Antibody Fv variants against a ubiquitin-like domain-containing protein

The target is a ubiquitin-like domain-containing protein from Dictyostelia, possibly a single domain of it: MILQVRVKFPSDYPVIYKTIRLDNSLTVQEAILAIGEAINVTPSSDLGLFLPDEAKCLADTSLLSSYEQFQNASYIELKSKKSAKGDNSNCCTIM

The starting Fv, numbered sequentially along each chain, is: VH: QVQLVQSGAEVKKPGSSVKVSCKASGGTFNNYPIHWVRQAPGQGLEWIGRIIPDLDVANYNQKFKGRATITADKSTSTAYMELSSLRSEDTAVYYCARYDFPTTNLNVYWGQGTLVTVSS VL: QIQLTQSPSSLSASVGDRVTITCSASSDIYLGYWYQQKPGKAPKAWIYYADNLASGVPSRFSGSGSGTDYTLTISSLQPEDFATYYCQQLLLLPYTFGGGTKVEIK

Here is the predicted structure of the unmutated complex.
């Protein structure tokens, strides 16, 4: 199913927000690729997707459809897994 | 670095089945989708489906749903595509592929291809 | 599903010619790849994200486009550019390819 998802990007990216069409049958990894395509930027290998106000990223190998919170989230954030302050919990280490 | 090595060419009769293997080496297997694409002689590329080995989840092009079965064996790092009820129009080279995400060059690793010939 | 229409389906050109190939989608897409394929070989990723050259691709190749319309251009055709070129979208499953453009050298 295609969802309309508002994505917040890292501050060094050419856009701050963009609404992206995402197939929720994709994995988180595949979604990050599609988001990069949508803005013509190659995502670095350390990027993850985060729900608002969550310190932990979505698991790279999980389906987007396994996260029901997408329906209610005002945005999701694409940012470095390393940007979590003082936190060595790396929820997306499978890559 | 990543290599995909496929099983050898096959000649099949109409109505039979074929199972093509794709063994991955030189990288992680379980969390990367393995895609299957075919190309009939003189024709273009056609996406059959993919499998996510870690989840054991496969997605199919509707054209092949009911005839195609894609599986993976994590212990051998091998994906399989089985096509049943073969017809002459299923004669094609069958490729497996893996997209190299996330990387700086976004490479796509392809198997060498497996020719499947369907003839009486 | 999203249909990709490539144009022309084939072309014949001389060494040194400028060649332009188009890929048009049935709805807005994110174009993932252009592939180069030579006879008897697997496809090779050639351009990704519409306009980024894959490693080892000569600078005479370029890509452009957005939304529904994308192009691959060869500024000065060389004998080694004889191949078939395919576009692929990565927005929606099933992933789809364009029908291909065969480039022949006169």
């Amino acid at each position: 199913m295609i969802l309309q998802v508002r994505v917040k990007f890292p501050s060094d990216y050419p856009v701050i927000y963009k609404t992206i069409r995402l197939d929720n049958s994709l994995t988180v990894q595949e979604a990050i690729l599609a988001i990069g395509e949508a803005i013509n930027v190659t995502p670095s290998s350390d990027l993850g997707l985060f729900l608002p106000d969550e310190a932990k990223c979505l698991a790279d190998t999980s389906l987007l459809s396994s996260y029901e919170q997408f329906q209610n989230a005002s945005y999701i954030e694409l940012k470095s897994k390393k940007s979590a302050k003082g936190d060595n919990s790396n929820c997306c280490t499978i890559m | 670095q990543v290599q995909l090595v496929q099983s050898g060419a096959e000649v099949k009769k109409p109505g039979s089945s074929v199972k093509v293997s794709c063994k991955a080496s030189g990288g992680t297997f379980n969390n990367y989708p393995i895609h299957w694409v075919r190309q009939a002689p003189g024709q273009g590329l056609e996406w059959i489906g993919r499998i996510i080995p870690d989840l054991d989840v496969a997605n199919y092009n509707q054209k092949f749903k009911g005839r195609a079965t894609i599986t993976a064996d994590k212990s051998t790092s091998t994906a399989y595509m089985e096509l049943s009820s073969l017809r002459s129009e299923d004669t094609a080279v069958y490729y497996c592929a893996r997209y190299d995400f996330p990387t700086t060059n976004l490479n796509v690793y392809w198997g060498q291809g497996t020719l499947v010939t369907v003839s009486s | 599903q999203i249909q990709l229409t490539q144009s022309p389906s084939s072309l014949s050109a001389s060494v040194g010619d400028r060649v332009t190939i188009t890929c048009s989608a049935s709805s807005d897409i994110y174009l993932g790849y252009w592939y180069q394929q030579k006879p008897g070989k697997a496809p090779k990723a050639w351009i990704y994200y519409a306009d980024n050259l894959a490693s080892g691709v000569p600078s005479r190749f370029s890509g452009s486009g957005s939304g529904t319309d994308y192009t691959l251009t060869i500024s000065s055709l060389q004998p080694e550019d004889f191949a078939t070129y395919y576009c692929q979208q990565l927005l929606l499953l099933p992933y789809t390819f364009g029908g291909g453009t065969k480039v022949e050298i006169k």

All structures and binding effects described here are computed predictions, not experimental measurements.

Design 1. VH L55I in CDR-H2 is combined with VL D51S in CDR-L2 and VL L92S in CDR-L3. The starting Fv cannot be placed reliably on the target, so the old contacts are unknown. The predicted effect is much stronger binding, and this design becomes the reference, on which later designs build until one surpasses it. VH I55 rests against target L63, VL S51 hydrogen-bonds to target N40, and VL S92 meets target I2 and D23. Serine may suit that aspartate better than leucine does, but the credit cannot be divided.

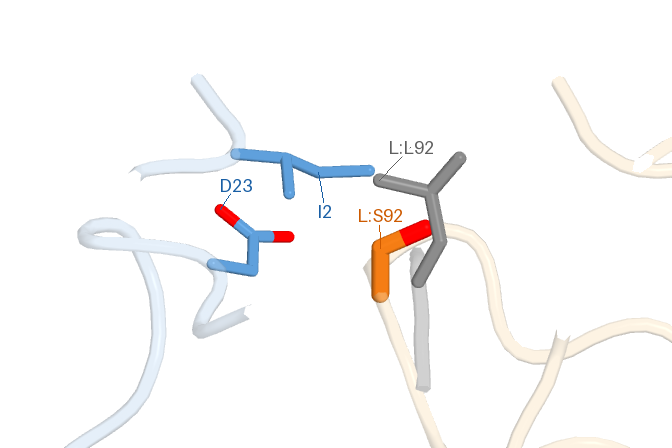
VL L92S beside target I2 and D23, with the old side chain gray, the new one orange and target residues blue. The close-ups each come from a single predicted structure, whose polar contacts are dashed; a bond that most other predictions lack is treated as absent in the text.

Design 2. VH F101I replaces a CDR-H3 ring lying against Q29 and L33 of a target helix. Set against the reference, the variant is predicted to bind more tightly, and it becomes the new reference. Isoleucine retains only target Q29, while VH P102 loses its contact with target S45. A smaller side chain may fit the helix more easily, though the contacts do not explain the gain.

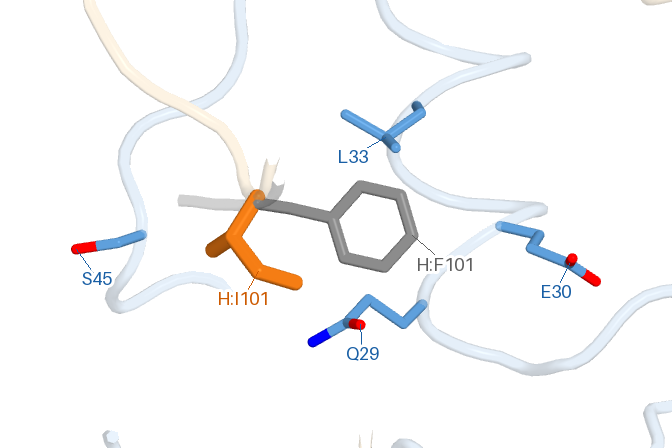
VH F101I with target Q29, E30, L33 and S45.

Design 3. VH T28V accompanies VL D28E and VL I29P. Of the old residues, only VL D28 engages steadily, through a hydrogen bond from its backbone to target R21. With these substitutions, the Fv is expected to grip far more loosely than the reference. VL E28 keeps the bond and leans on target R21, VL P29 grazes that arginine, and VH V28 has no lasting contact. Proline may strain CDR-L1, but its effect is not isolated.

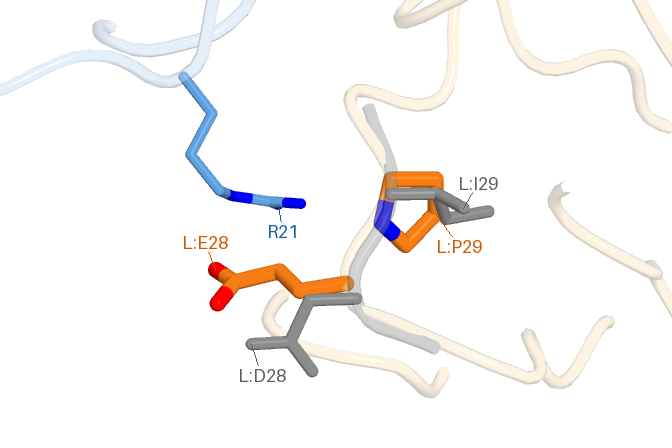
VL D28E and VL I29P with target R21.

Design 4. VL S51A alters a serine that now only brushes target N40, and VL Y95H alters a CDR-L3 tyrosine resting on target L26. In brief, the prediction is much worse. Alanine has no stable contact, histidine scarcely reaches target L26, and VH I55 parts from target L63. Poorer cover of these two leucines is a plausible cause.

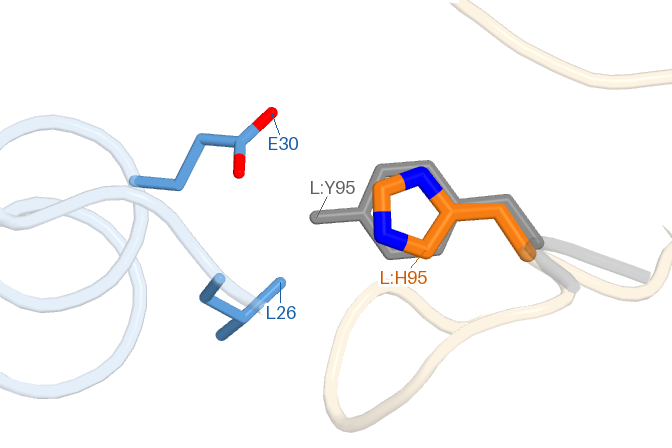
VL Y95H with target L26 and E30.

Design 5. VL Y95Q alone changes the tyrosine that lies on target L26. The modelled effect is that binding becomes much weaker. No dependable bound arrangement emerges, which suggests that a flexible, polar amide cannot replace a broad ring against this loop leucine.

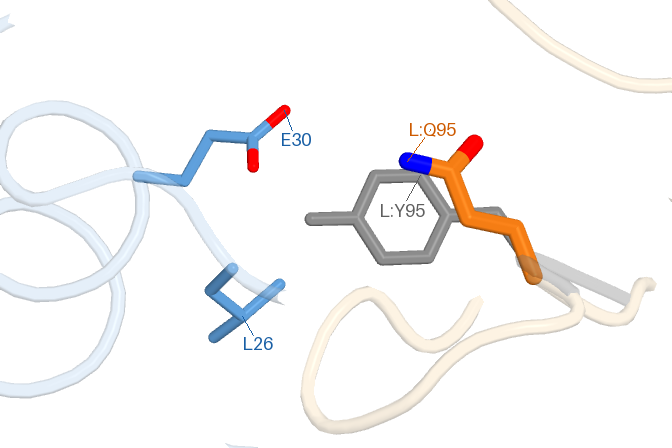
VL Y95Q with target L26 and E30.

Design 6. VL Y30R and VL G32M both fall in CDR-L1. The tyrosine hydrogen-bonds to the backbone of target R21 and lies against R21, E37 and A38, while the glycine backbone bonds to target E37. Compared with the reference, the variant is computed to bind far more weakly. Its placement is uncertain. Arginine may be repelled by target R21, and methionine may crowd a spot where the backbone approaches the helix.

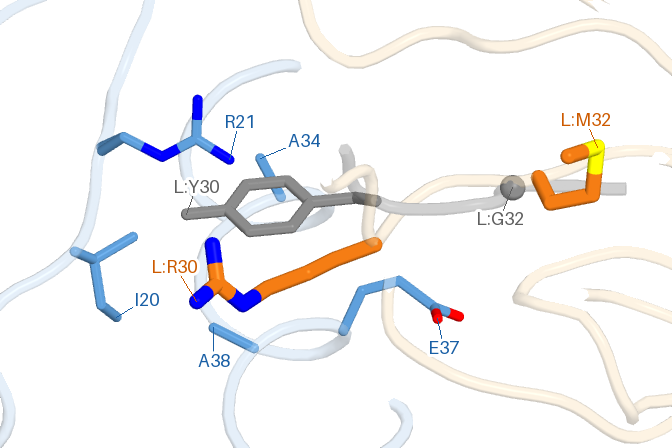
VL Y30R and VL G32M with target R21, E37 and A38.

Design 7. VH N59Y changes a CDR-H2 residue that skims target S25, and VL Y30F removes the hydroxyl from the tyrosine bonded to the target R21 backbone. Once both are made, the expected grip is far looser than that of the reference. The complex is too uncertain to assign contacts. The missing hydrogen bond, the added bulk near target S25, or both could be responsible.

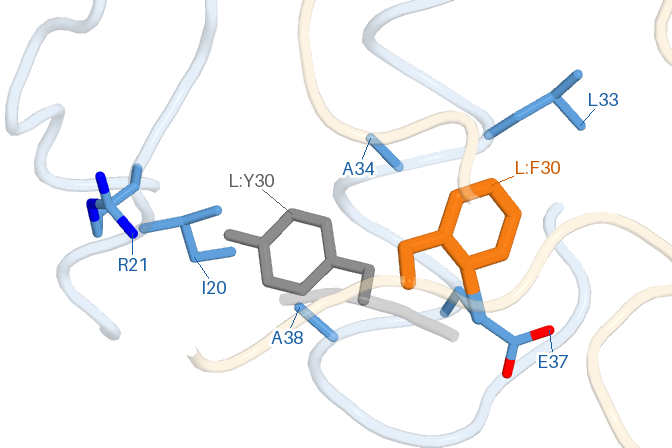
VL Y30F with target I20, R21, E37 and A38.

Design 8. VH L106F, VL N52I and VL S92T come together. The leucine touches target T42, the asparagine hydrogen-bonds to target N40, and the serine meets target I2 and D23. The computed verdict is much worse. Phenylalanine still touches target T42, and threonine keeps its neighbors and adds a hydrogen bond to target D23. Isoleucine gives up the bond to target N40 and only grazes T42, a loss that may contribute, as may the extra bulk at the other positions.

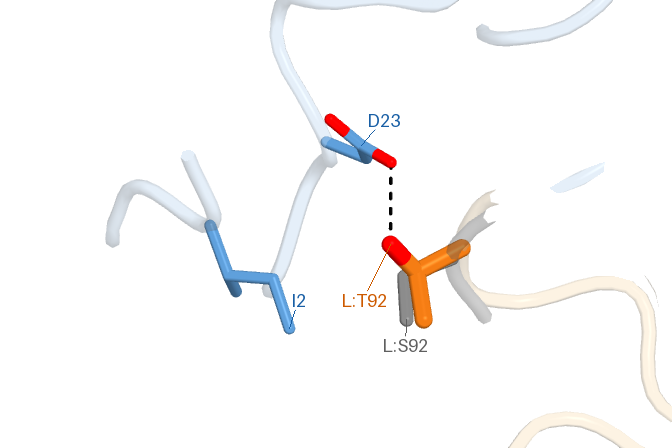
VL S92T with target I2 and D23.

Design 9. VH T28M and VH P33H alter CDR-H1, where the threonine has no persistent contact and the proline sits against target E30. The predicted consequence is much weaker binding. The Fv has no well-defined position on the target. Histidine may be too large for the space beside the helix, or the loop may need the rigidity of proline.

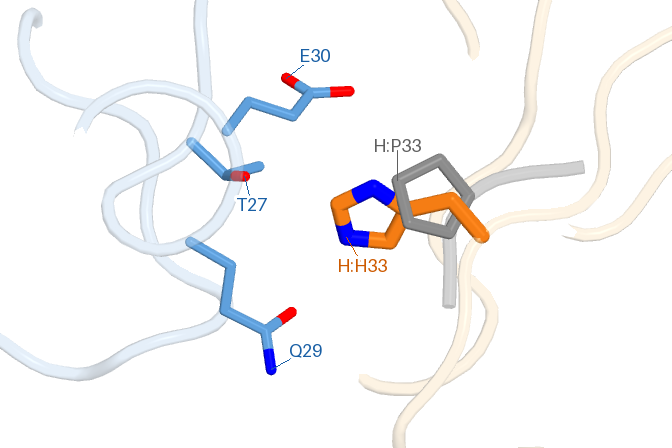
VH P33H with target T27, Q29 and E30.

Design 10. VL Y95V puts a short hydrophobic side chain in place of the ring on target L26. Relative to the reference, predicted binding is far weaker. Valine makes no sustained contact. Taken with the histidine and glutamine variants, this suggests that the position needs both reach and a broad nonpolar face.

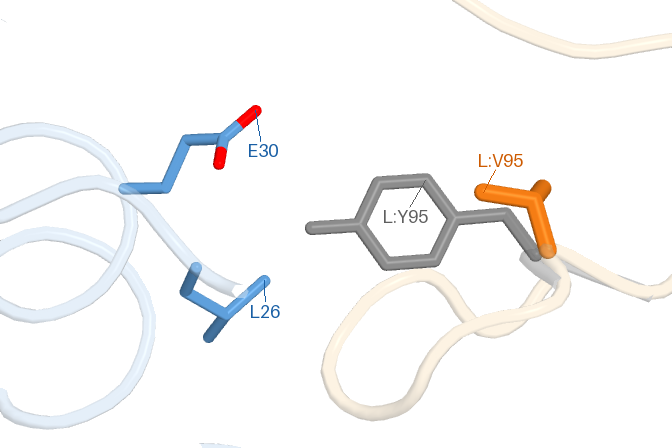
VL Y95V with target L26 and E30.

Design 11. VL Y48N changes a framework tyrosine in slight contact with target T42, and VL S92N changes the serine beside target I2 and D23. The resulting Fv is expected to hold the target far more loosely than the reference does. Its contacts cannot be established. The tyrosine may support the neighboring loops, or VL position 92 may have little room, as the leucine and threonine variants would also allow.

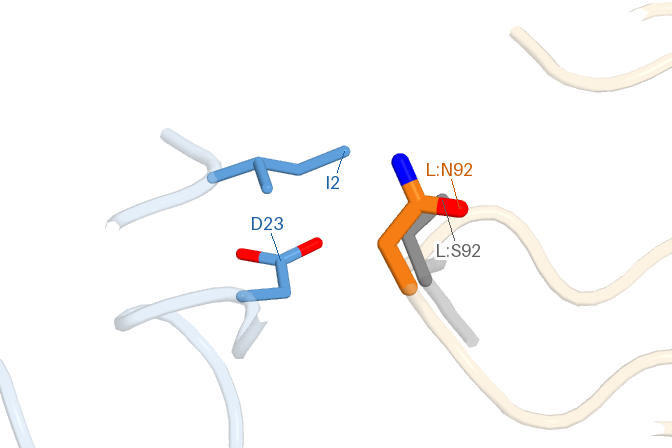
VL S92N with target I2 and D23.

Design 12. VH N31H replaces an asparagine resting on target T61, and VL Y30V replaces the tyrosine spanning target R21, E37 and A38. In short, the modelled result is much worse. Histidine keeps target T61 and adds I94, whereas valine keeps target E37 and A38 but loses R21 entirely. Every design lacking VL Y30 fares poorly, which points to its hydrogen bond, although each carries a second substitution.

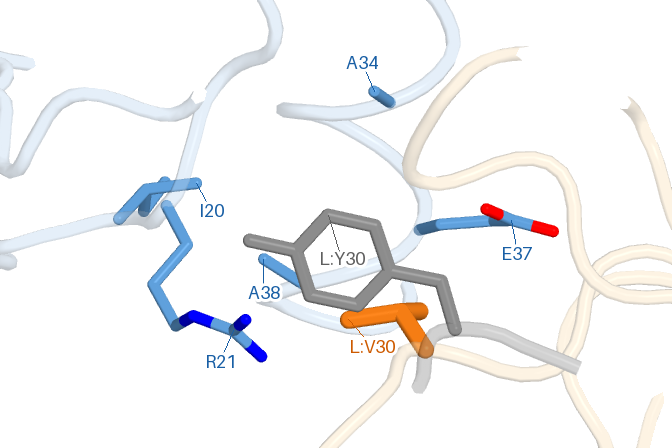
VL Y30V with target R21, E37 and A38.

Design 13. VL Y49N shortens a CDR-L2 residue that hydrogen-bonds to the backbone of target L33 and covers G36, E37 and N40. The expected effect is a large weakening of binding. Asparagine touches only target E37, which VL L90 now also meets. The likely cost is lost coverage of the end of the helix and the loop beyond it.

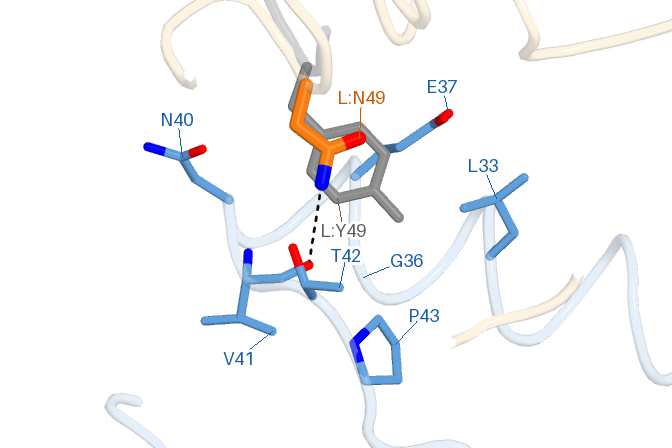
VL Y49N with target L33, G36, E37 and N40.

Design 14. VL I29P is paired with VL Y48H. The isoleucine has no regular target contact, and the tyrosine only brushes target T42. Against the reference, the variant is predicted to bind far more weakly. Proline grazes target R21 and E37, and histidine still brushes target T42. These marginal contacts explain little, so the cause may lie in the shape of the Fv itself.

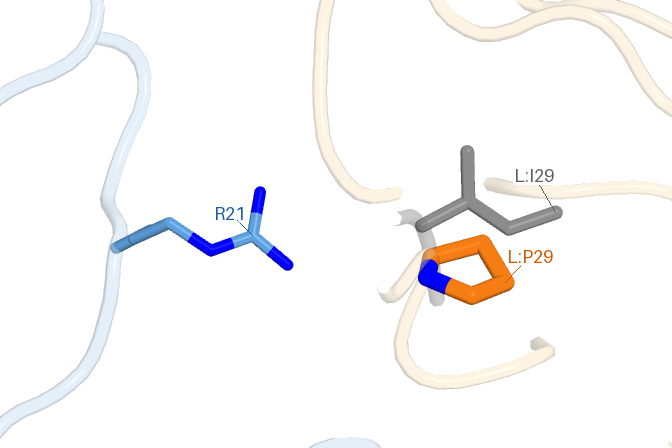
VL I29P with target R21.

Design 15. VH P102I changes a CDR-H3 proline lying on target L33, and VL Y49M changes the tyrosine that bonds to the target L33 backbone and covers G36, E37 and N40. With both in place, the Fv is expected to grip more tightly than the reference, and both are kept. VH I102 meets target Q29, VH I101 gains target E30, and VL M49 lies along target G36, E37 and T42. Methionine may preserve coverage that asparagine cannot, even without the hydrogen bond, but neither substitution can be credited alone.

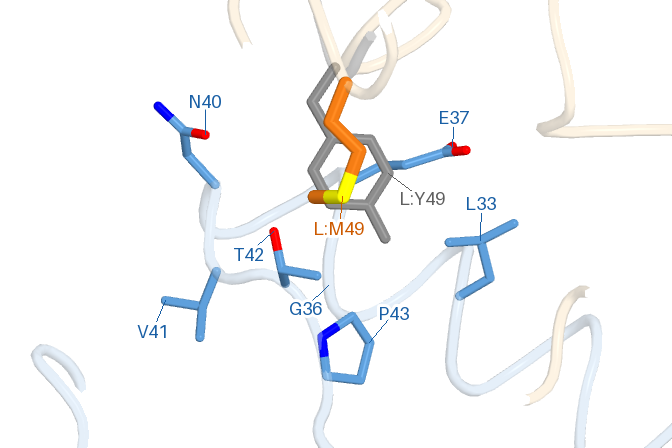
VL Y49M with target L33, G36, E37 and T42.

Design 15 is the best overall and is predicted to bind far better than the start. It carries VH L55I, F101I and P102I with VL Y49M, D51S and L92S: VH: QVQLVQSGAEVKKPGSSVKVSCKASGGTFNNYPIHWVRQAPGQGLEWIGRIIPDIDVANYNQKFKGRATITADKSTSTAYMELSSLRSEDTAVYYCARYDIITTNLNVYWGQGTLVTVSS VL: QIQLTQSPSSLSASVGDRVTITCSASSDIYLGYWYQQKPGKAPKAWIYMASNLASGVPSRFSGSGSGTDYTLTISSLQPEDFATYYCQQLLSLPYTFGGGTKVEIK

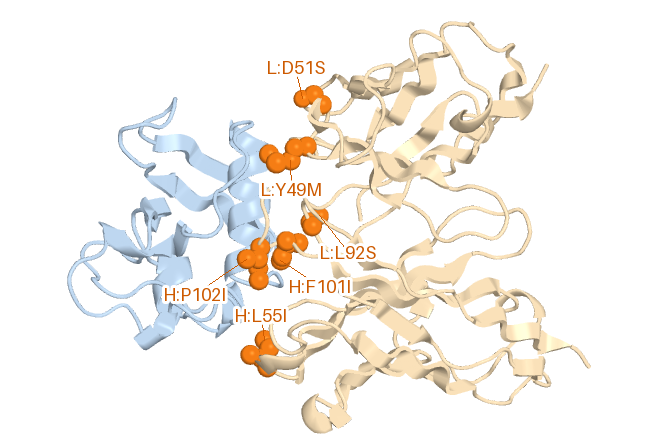
The final complex, with the target pale blue, the Fv pale orange and side chains that differ from the start as orange spheres.

Along the target helix, the predictions favor aliphatic side chains: VH I101 and I102 at target Q29, VL L90 on target L33, and a long, largely nonpolar residue at VL 49 over target G36 and E37. The acidic residues of the helix take polar partners, with VH R50 forming a salt bridge to target E30 and VL Y33 a hydrogen bond to target E37.

Around the helix, they favor tyrosine at VL 95 against target L26, the preference best supported by single substitutions, and tyrosine at VL 30, bonded to the target R21 backbone. VL D28 pairs with that arginine, a small serine at VL 92 sits beside target D23, and VH D54 and I55 engage the target loop at T61 and L63. The predictions disfavor smaller residues at VL 95 and asparagine at VL 49. On the less direct evidence of combined substitutions, they also disfavor replacing VL Y30, proline at VL 29, loss of VL Y48 or N52, and added bulk at VL 32, VL 92 or VH 33.